Student: The target is profilin-1A-like from Sycon ciliatum: MSWQQYVDYLLGTKCVTKAAILGLSNGQVWATTPGFAVSAIEVGVLRNAYQNPEDLYSNGLIVAGMHFVFLRRSGESALYGRKGANSGGVCICKTLTALIVGYYENGIQPGSCNAVVEKLGDYLREQHY

The starting nanobody, numbered sequentially, is: QVQLQESGGGLVQAGGSLRLSCAASERIIIRYDMGWFRQGPGKEREFAAAIKLFGGRTYYADSVKGRFTISRDNDKNTVYLQMNSLKPDDTAVYYCAAADPLGSSSVYRAEDYDYWGQGTQVTVSS

Predicted starting complex, target first:
């Protein structure tokens, strides 16, 4: 089984411009988009932020070296960010073992990216990931 | 937007073989679970075969196991149904269908498939 198949799926929806899947515990890259480098340090910060997202309102989200304004946590699993007016954003979804990251550029509706990333998260959790 | 077109149907004698193809207007087979359904004269549409996008597992109706093989070719954006040892009871219109791989886990239910081809007639003479 290839984790790249899930990244390729997200890209194929045309609602996600770049995507990555990282191991939640160690930040190891399981699959990504060429040139989209989410670091293990970034994964560690994101993982810890799910327990106390209040720090994100002050610090924002940092993903692949990019800074996003934190918008909100949705349920227990998703974090939403925007890069600024007319610039795009990010959805980060936590599963049992993985962090799914979807980045979209300006011109894509945030809700479309968020929906497909979260639906993949639901699917992977059902598969016990 | 999403269009599926079946081909390869026709008349064949019992014991013969046919290969059906399902071509898509976009790169559908890299985004969807794919299935084949069939509808015989006076019968309801029934499941024949499916192939999942993630993991690539194949599924078959009991009536076709061992005789039919579903496969996909991502480079050609095409799904195939190889049908061997055909019987008169295999006479039907065969439909290609696509379903959201993140939706219902069932491949067997026609109502879970979002996109459908127009069908291709397979007729097996005795």
């Amino acid at each position: 089984m290839s984790w790249q198949q899930y990244v390729d799926y997200l890209l194929g929806t045309k609602c996600v411009t770049k995507a990555a899947i990282l191991g939640l515990s160690n930040g190891q890259v399981w699959a990504t988009t060429p040139g989209f480098a989410v670091s293990a340090i970034e994964v560690g910060v994101l993982r810890n932020a799910y327990q106390n997202p209040e720090d994100l309102y002050s610090n924002g989200l940092i993903v692949a070296g990019m800074h996003f304004v934190f918008l909100r946590r949705s349920g227990e699993s998703a974090l939403y960010g925007r890069k600024g007016a007319n610039s795009g954003g990010v959805c980060i979804c936590k599963t049992l073992t993985a962090l799914i990251v979807g980045y979209y550029e300006n011109g894509i509706q945030p809700g479309s990216c968020n929906a497909v990333v979260e639906k993949l998260g639901d699917y992977l959790r059902e598969q016990h990931y | 937007q999403v269009q599926l077109q079946e081909s390869g149907g026709g008349l064949v004698q019992a014991g013969g073989s046919l290969r059906l193809s399902c071509a898509a207007s976009e790169r559908i087979i890299i985004r969807y679970d794919m299935g084949w359904f069939r509808q015989g004269p006076g019968k309801e549409r029934e499941f024949a075969a499916a192939i999942k996008l993630f993991g690539g597992r194949t599924y078959y109706a009991d009536s076709v196991k061992g005789r039919f093989t579903i496969s996909r070719d991502n480079d050609k954006n095409t799904v195939y149904l190889q049908m061997n040892s055909l019987k008169p009871d295999d006479t039907a219109v065969y439909y290609c269908a696509a379903a959201d791989p993140l939706g219902s886990s069932s491949v067997y239910r026609a109502e879970d498939y979002d996109y459908w081809g127009q069908g291709t007639q397979v007729t097996v003479s005795s």

All structures and outcomes here come from computational prediction, not measurement.

The first change is I29L, in the binder's CDR1, where I29 has no lasting target contact. Is the target predicted to be bound less tightly?

Tutor: No, about equally tightly. L29 also stays clear, though binder D100 gains a hydrogen bond to target Y9. The starting design remains the running best.

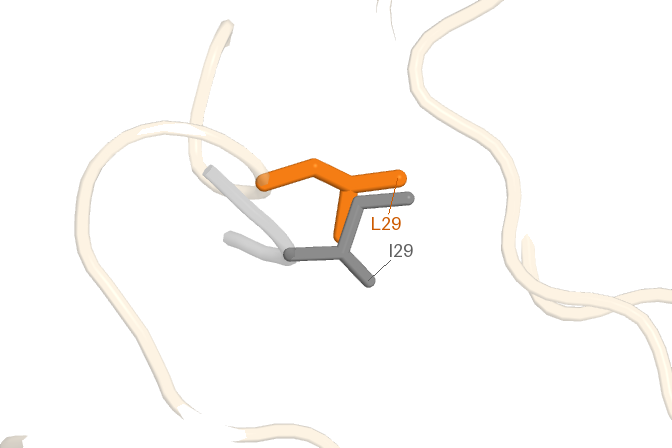
I29L has no target residue close enough to draw; close-ups show old side chains gray, new ones orange and target residues blue. Dashes in these pictures mark polar contacts in a single prediction; only those that persist from model to model count as bonds in the text.

Student: In CDR2, L53 grazes target Q5 and Y9. Is predicted binding better or worse with L53I?

Tutor: Worse, so L53 stays. I53 brushes only Q5. Branching nearer the backbone may keep it from reaching Y9.

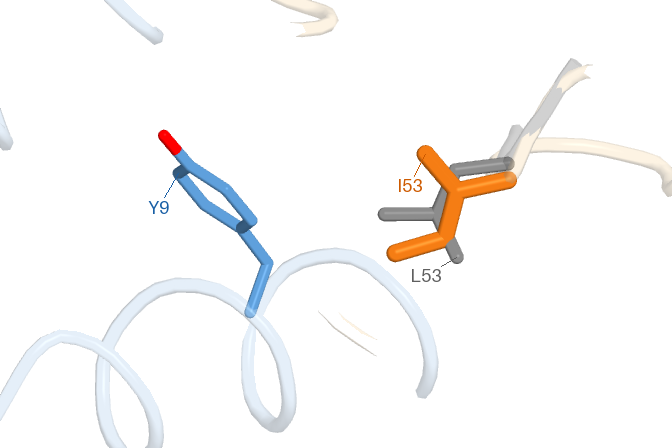
L53I is shown with target Y9.

Student: In CDR3, P101 rests against target Y9, L102 against Y9, K119, L120 and Y123, and G103 skims K119. How does P101G+L102I+G103L change predicted binding?

Tutor: It erodes binding severely, leaving no reliable placement, and is dropped. Losing proline's rigidity or leucine's shape could disturb this hydrophobic contact, but the changes can't be separated.

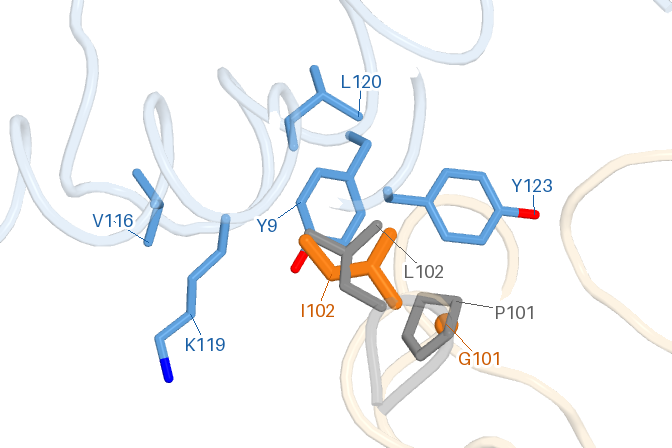
L102I and P101G are shown with target Y9, V116, K119, L120 and Y123.

Student: I29A+F54L+G103R also alters CDR2's F54, which lies against target Q5, Y6, Y9 and Y123. Is binding expected to weaken?

Tutor: Yes, greatly, and the model can't settle on a complex. Leucine may fill that aromatic patch poorly, or R103 may repel target K119. We keep the start.

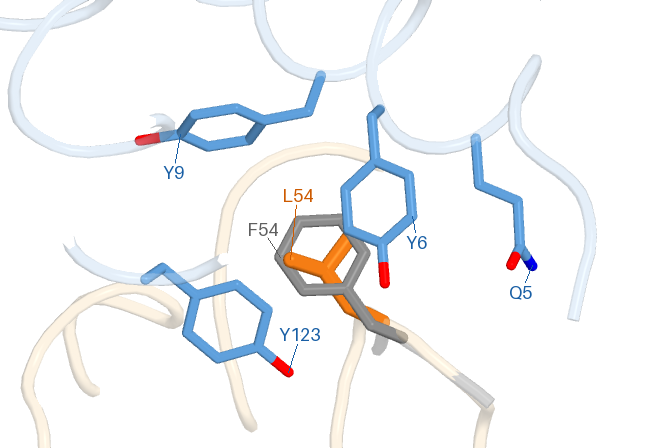
F54L is shown with target Q5, Y6, Y9 and Y123.

Student: CDR1's R31 touches target G12 and hydrogen-bonds to its backbone. Does R31N predict better or worse binding?

Tutor: Better, making it the running best. N31 hydrogen-bonds to Y9's backbone and contacts both Y9 and G12. A short amide probably fits closer to this helix than a long, flexible arginine.

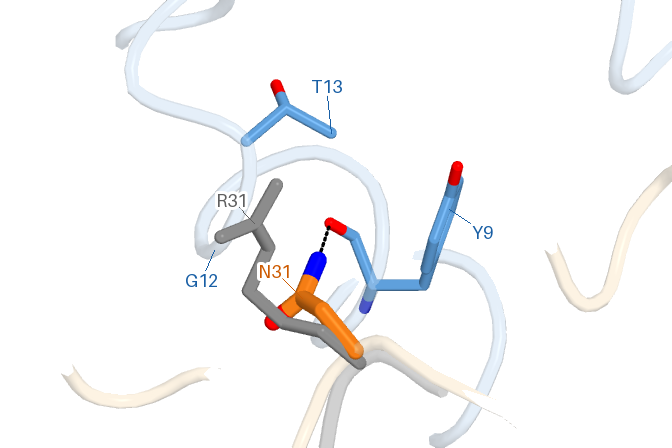
R31N is shown with target Y9, G12 and T13.

Student: Binder G55's backbone hydrogen-bonds to target Q5, D100 forms a salt bridge with K119, and L102 sits among Y9, K119, L120 and Y123. What does G55P+D100R+L102V do to modelled binding?

Tutor: It erodes it badly, with no dependable arrangement, so it is discarded. Proline constrains the backbone, arginine puts like charges together and valine has less reach. Any could contribute.

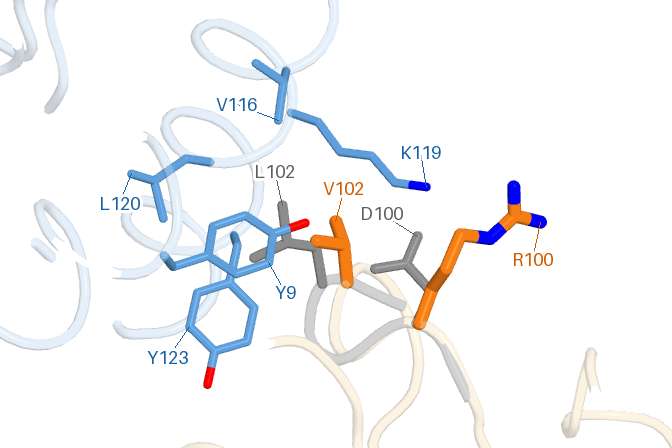
L102V and D100R, overlaid on the earlier pose, are shown with target Y9, V116, K119, L120 and Y123.

Student: In the running best, L53 leans on target Y9, while CDR3's G103 and S105 make no regular contact. Will L53R+G103S+S105K loosen predicted binding?

Tutor: No, it tightens it, and all three join R31N in the running best. R53 keeps the Y9 contact and hydrogen-bonds to Q5's backbone. S103 grazes K119, K105 stays free, and the unchanged binder S104 gains a hydrogen bond to target E126. Arginine's long stem and polar tip plausibly suit the site, but no change can be credited alone.

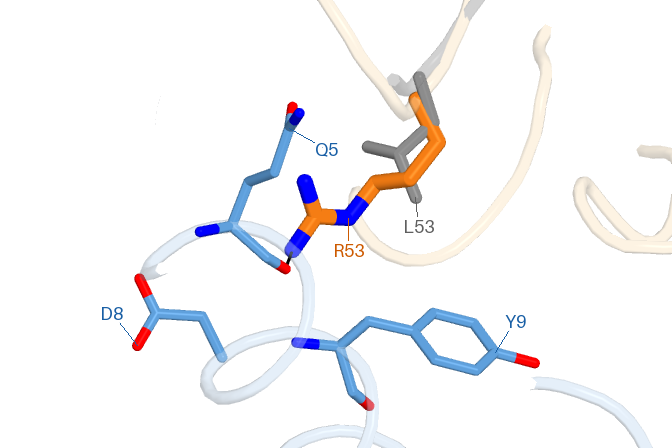
L53R is shown with target Q5, D8 and Y9.

Student: I29S+G55E+Y108R changes two binder residues without stable contacts, plus the glycine bonded to target Q5. Better or worse than the running best, by prediction?

Tutor: Much worse, with no trustworthy placement, so it is set aside. Glutamate might crowd Q5, though the other changes could reshape their loops.

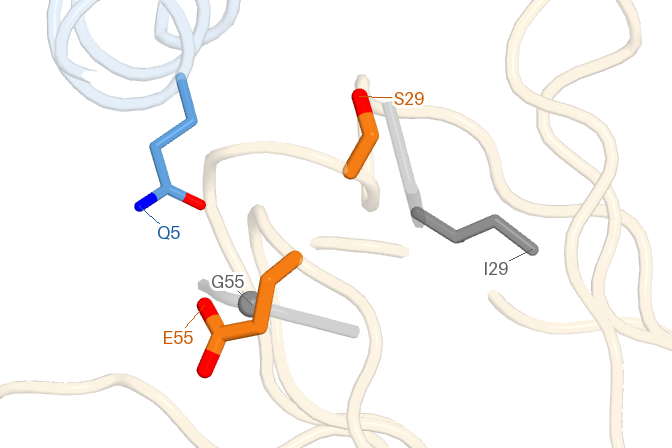
G55E and I29S, overlaid on the earlier pose, are shown with target Q5.

Student: How does P101F, replacing the proline against target Y9, affect expected binding?

Tutor: It erodes it sharply, and the complex becomes uncertain. Phenylalanine may be too bulky here, or the loop may need proline's constraint. P101 stays.

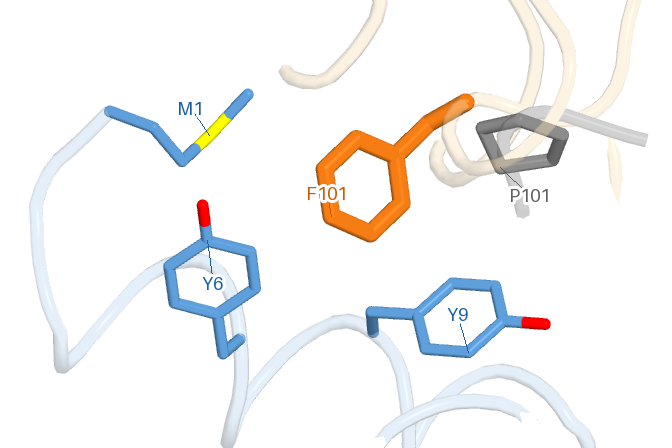
P101F is shown with target M1, Y6 and Y9.

Student: CDR1's I28 now lies against target K14, G55 bonds to Q5, and CDR3's D112 has no lasting contact. Does I28S+G55E+D112S give weaker predicted binding?

Tutor: Yes, far weaker, with no credible docking, and it is dropped. G55E appears in both this loss and an earlier one, but never alone. Serine could also forfeit the K14 contact.

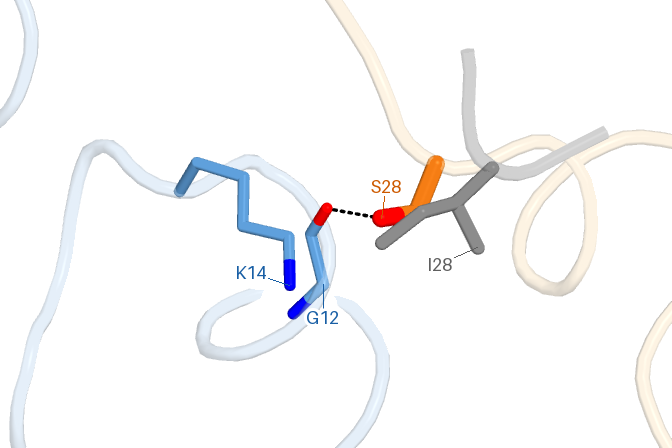
I28S is shown with target G12 and K14.

Student: N31 meets target Y9 and G12, F54 meets Q5, Y6, Y9 and Y123, and S104 bonds to E126. Is N31Q+F54Y+S104Q predicted to bind better or worse?

Tutor: Far worse, without a reliable structure for the complex, so we keep the running best. Each replacement is larger, which may spoil a snug fit or misalign hydrogen bonds.

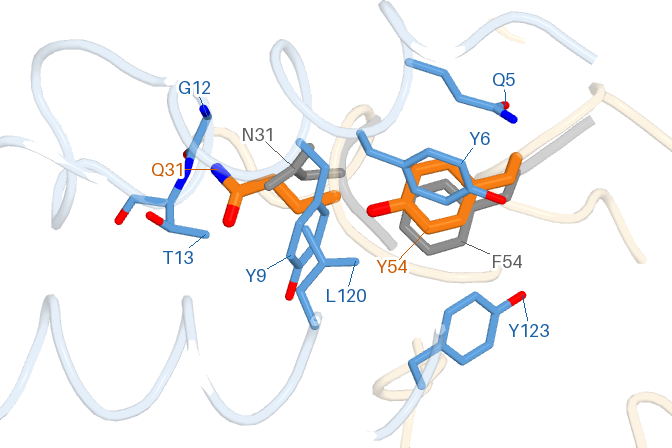
F54Y and N31Q, overlaid on the earlier pose, are shown with target Q5, Y6, Y9, G12, T13, L120 and Y123.

Student: I28T+I29L+F54L alters the K14 contact, its free neighbor and the ring among the target's tyrosines. What happens to computed binding?

Tutor: It erodes greatly, and none is kept. T28 loses K14, and L29 remains free. L54 retains Y6, Y9 and Y123 but loses Q5, and R53's bond to Q5 disappears. Since I29L was neutral earlier, the smaller residues at 28 and 54 are likelier causes.

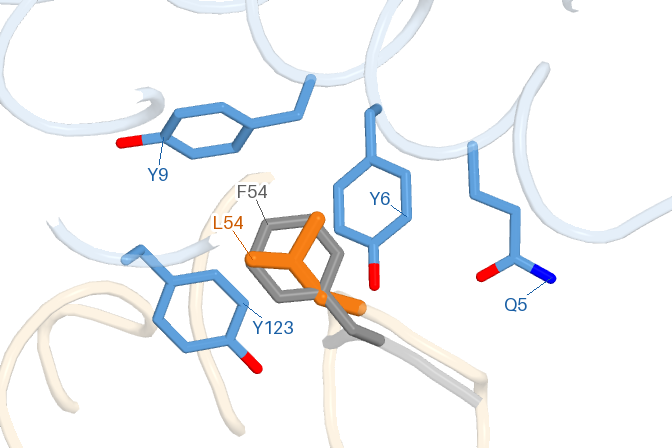
F54L is shown with target Q5, Y6, Y9 and Y123.

Student: N31 and R53 hydrogen-bond to the target backbone at Y9 and Q5, and both touch Y9, as does F54. Is the grip expected to loosen with N31E+R53F+F54N?

Tutor: Yes, drastically, with no convincing placement, so it is dropped. Neither E31 nor F53 has a side chain that normally donates hydrogen bonds, and N54 lacks the ring. Their shares of the loss are unknown.

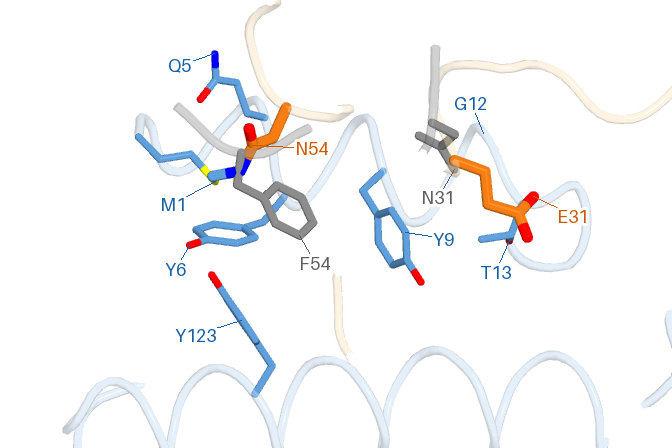
F54N and N31E are shown with target M1, Q5, Y6, Y9, G12, T13 and Y123.

Student: Does I28S alone, at the contact with target K14, leave modelled binding better or worse?

Tutor: Much worse, and the binder's position becomes uncertain. I28 stays. Its hydrophobic bulk probably covers lysine's hydrocarbon stem or supports CDR1, which would also fit threonine losing that contact. This change could explain the I28S+G55E+D112S loss without G55E.

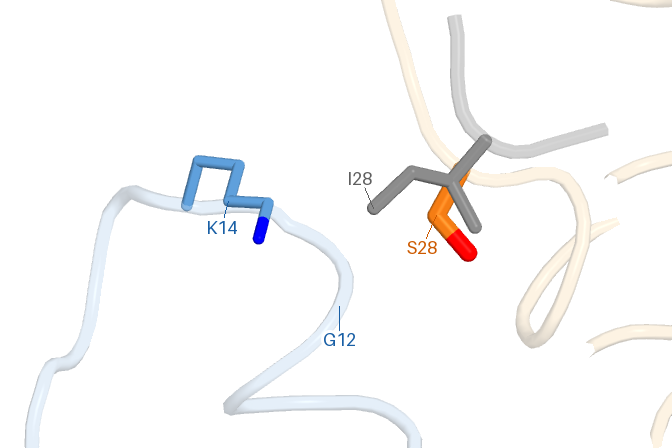
I28S, overlaid on the earlier pose, is shown with target G12 and K14.

Student: N31 and P101 both touch target Y9, and S104 bonds to E126. How does N31M+P101V+S104H change predicted binding?

Tutor: It erodes it heavily, leaving no dependable complex, and is discarded. Methionine can't reproduce the amide's hydrogen bond, valine lacks proline's constraint and histidine outsizes serine. Any might matter.

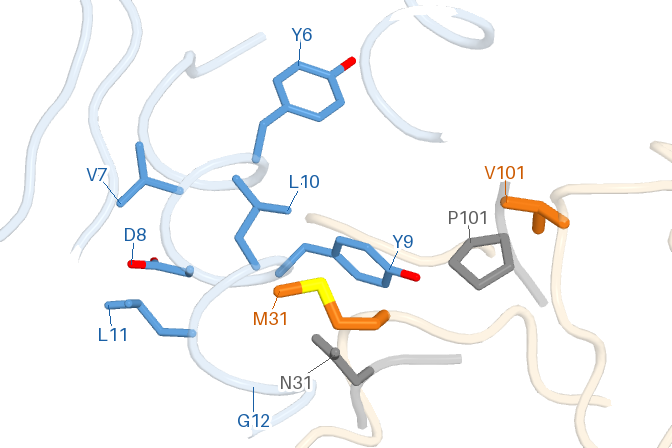
N31M and P101V, overlaid on the earlier pose, are shown with target Y6, V7, D8, Y9, L10, L11 and G12.

Student: Will D112S, at a binder position with no regular target contact, weaken predicted binding?

Tutor: No, it is about equal, and the running best stands. S112 also stays clear, so this charge seems unimportant to the interface.

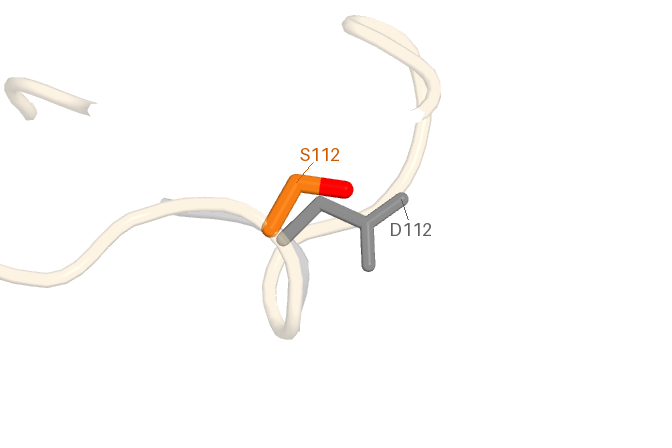
D112S is shown, with no target residue near enough to draw.

Student: Which design is best overall?

Tutor: R31N+L53R+G103S+S105K, predicted to bind far better than the start, with a confidently modelled interface: QVQLQESGGGLVQAGGSLRLSCAASERIIINYDMGWFRQGPGKEREFAAAIKRFGGRTYYADSVKGRFTISRDNDKNTVYLQMNSLKPDDTAVYYCAAADPLSSKSVYRAEDYDYWGQGTQVTVSS

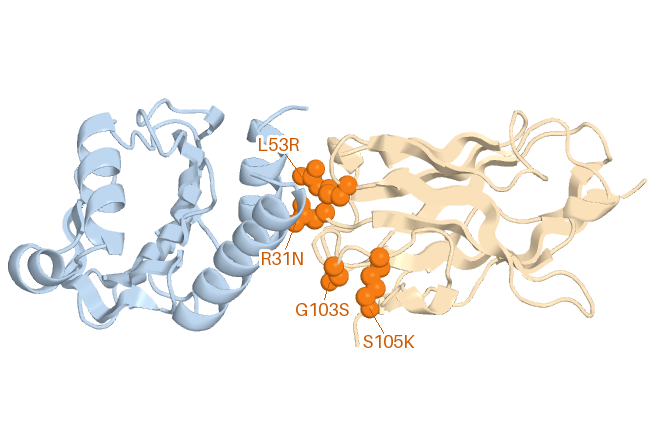
The final complex shows the target pale blue, the binder pale orange and the changed side chains as orange spheres.

Student: What does this target want from a binder?

Tutor: The predictions favor covering the helical surface around target Y9, which binder N31, R53, F54, P101 and L102 all touch. They favor phenylalanine at 54 and leucine at 102 among the tyrosines, proline at 101, and hydrophobic isoleucine at 28 against target K14.

Around these, they favor a short amide at 31 and arginine at 53 for hydrogen bonds to the target backbone, glycine at 55 beside Q5, an acid at 100 facing K119, and serine at 104 facing E126. Binder positions 29 and 112 tolerate the single changes tried.

The clearest things to avoid are serine at 28, phenylalanine at 101 and isoleucine at 53. The preferences at 54, 55, 100, 102 and 104, and for arginine at 53, are less certain because they rest on contacts and combined changes.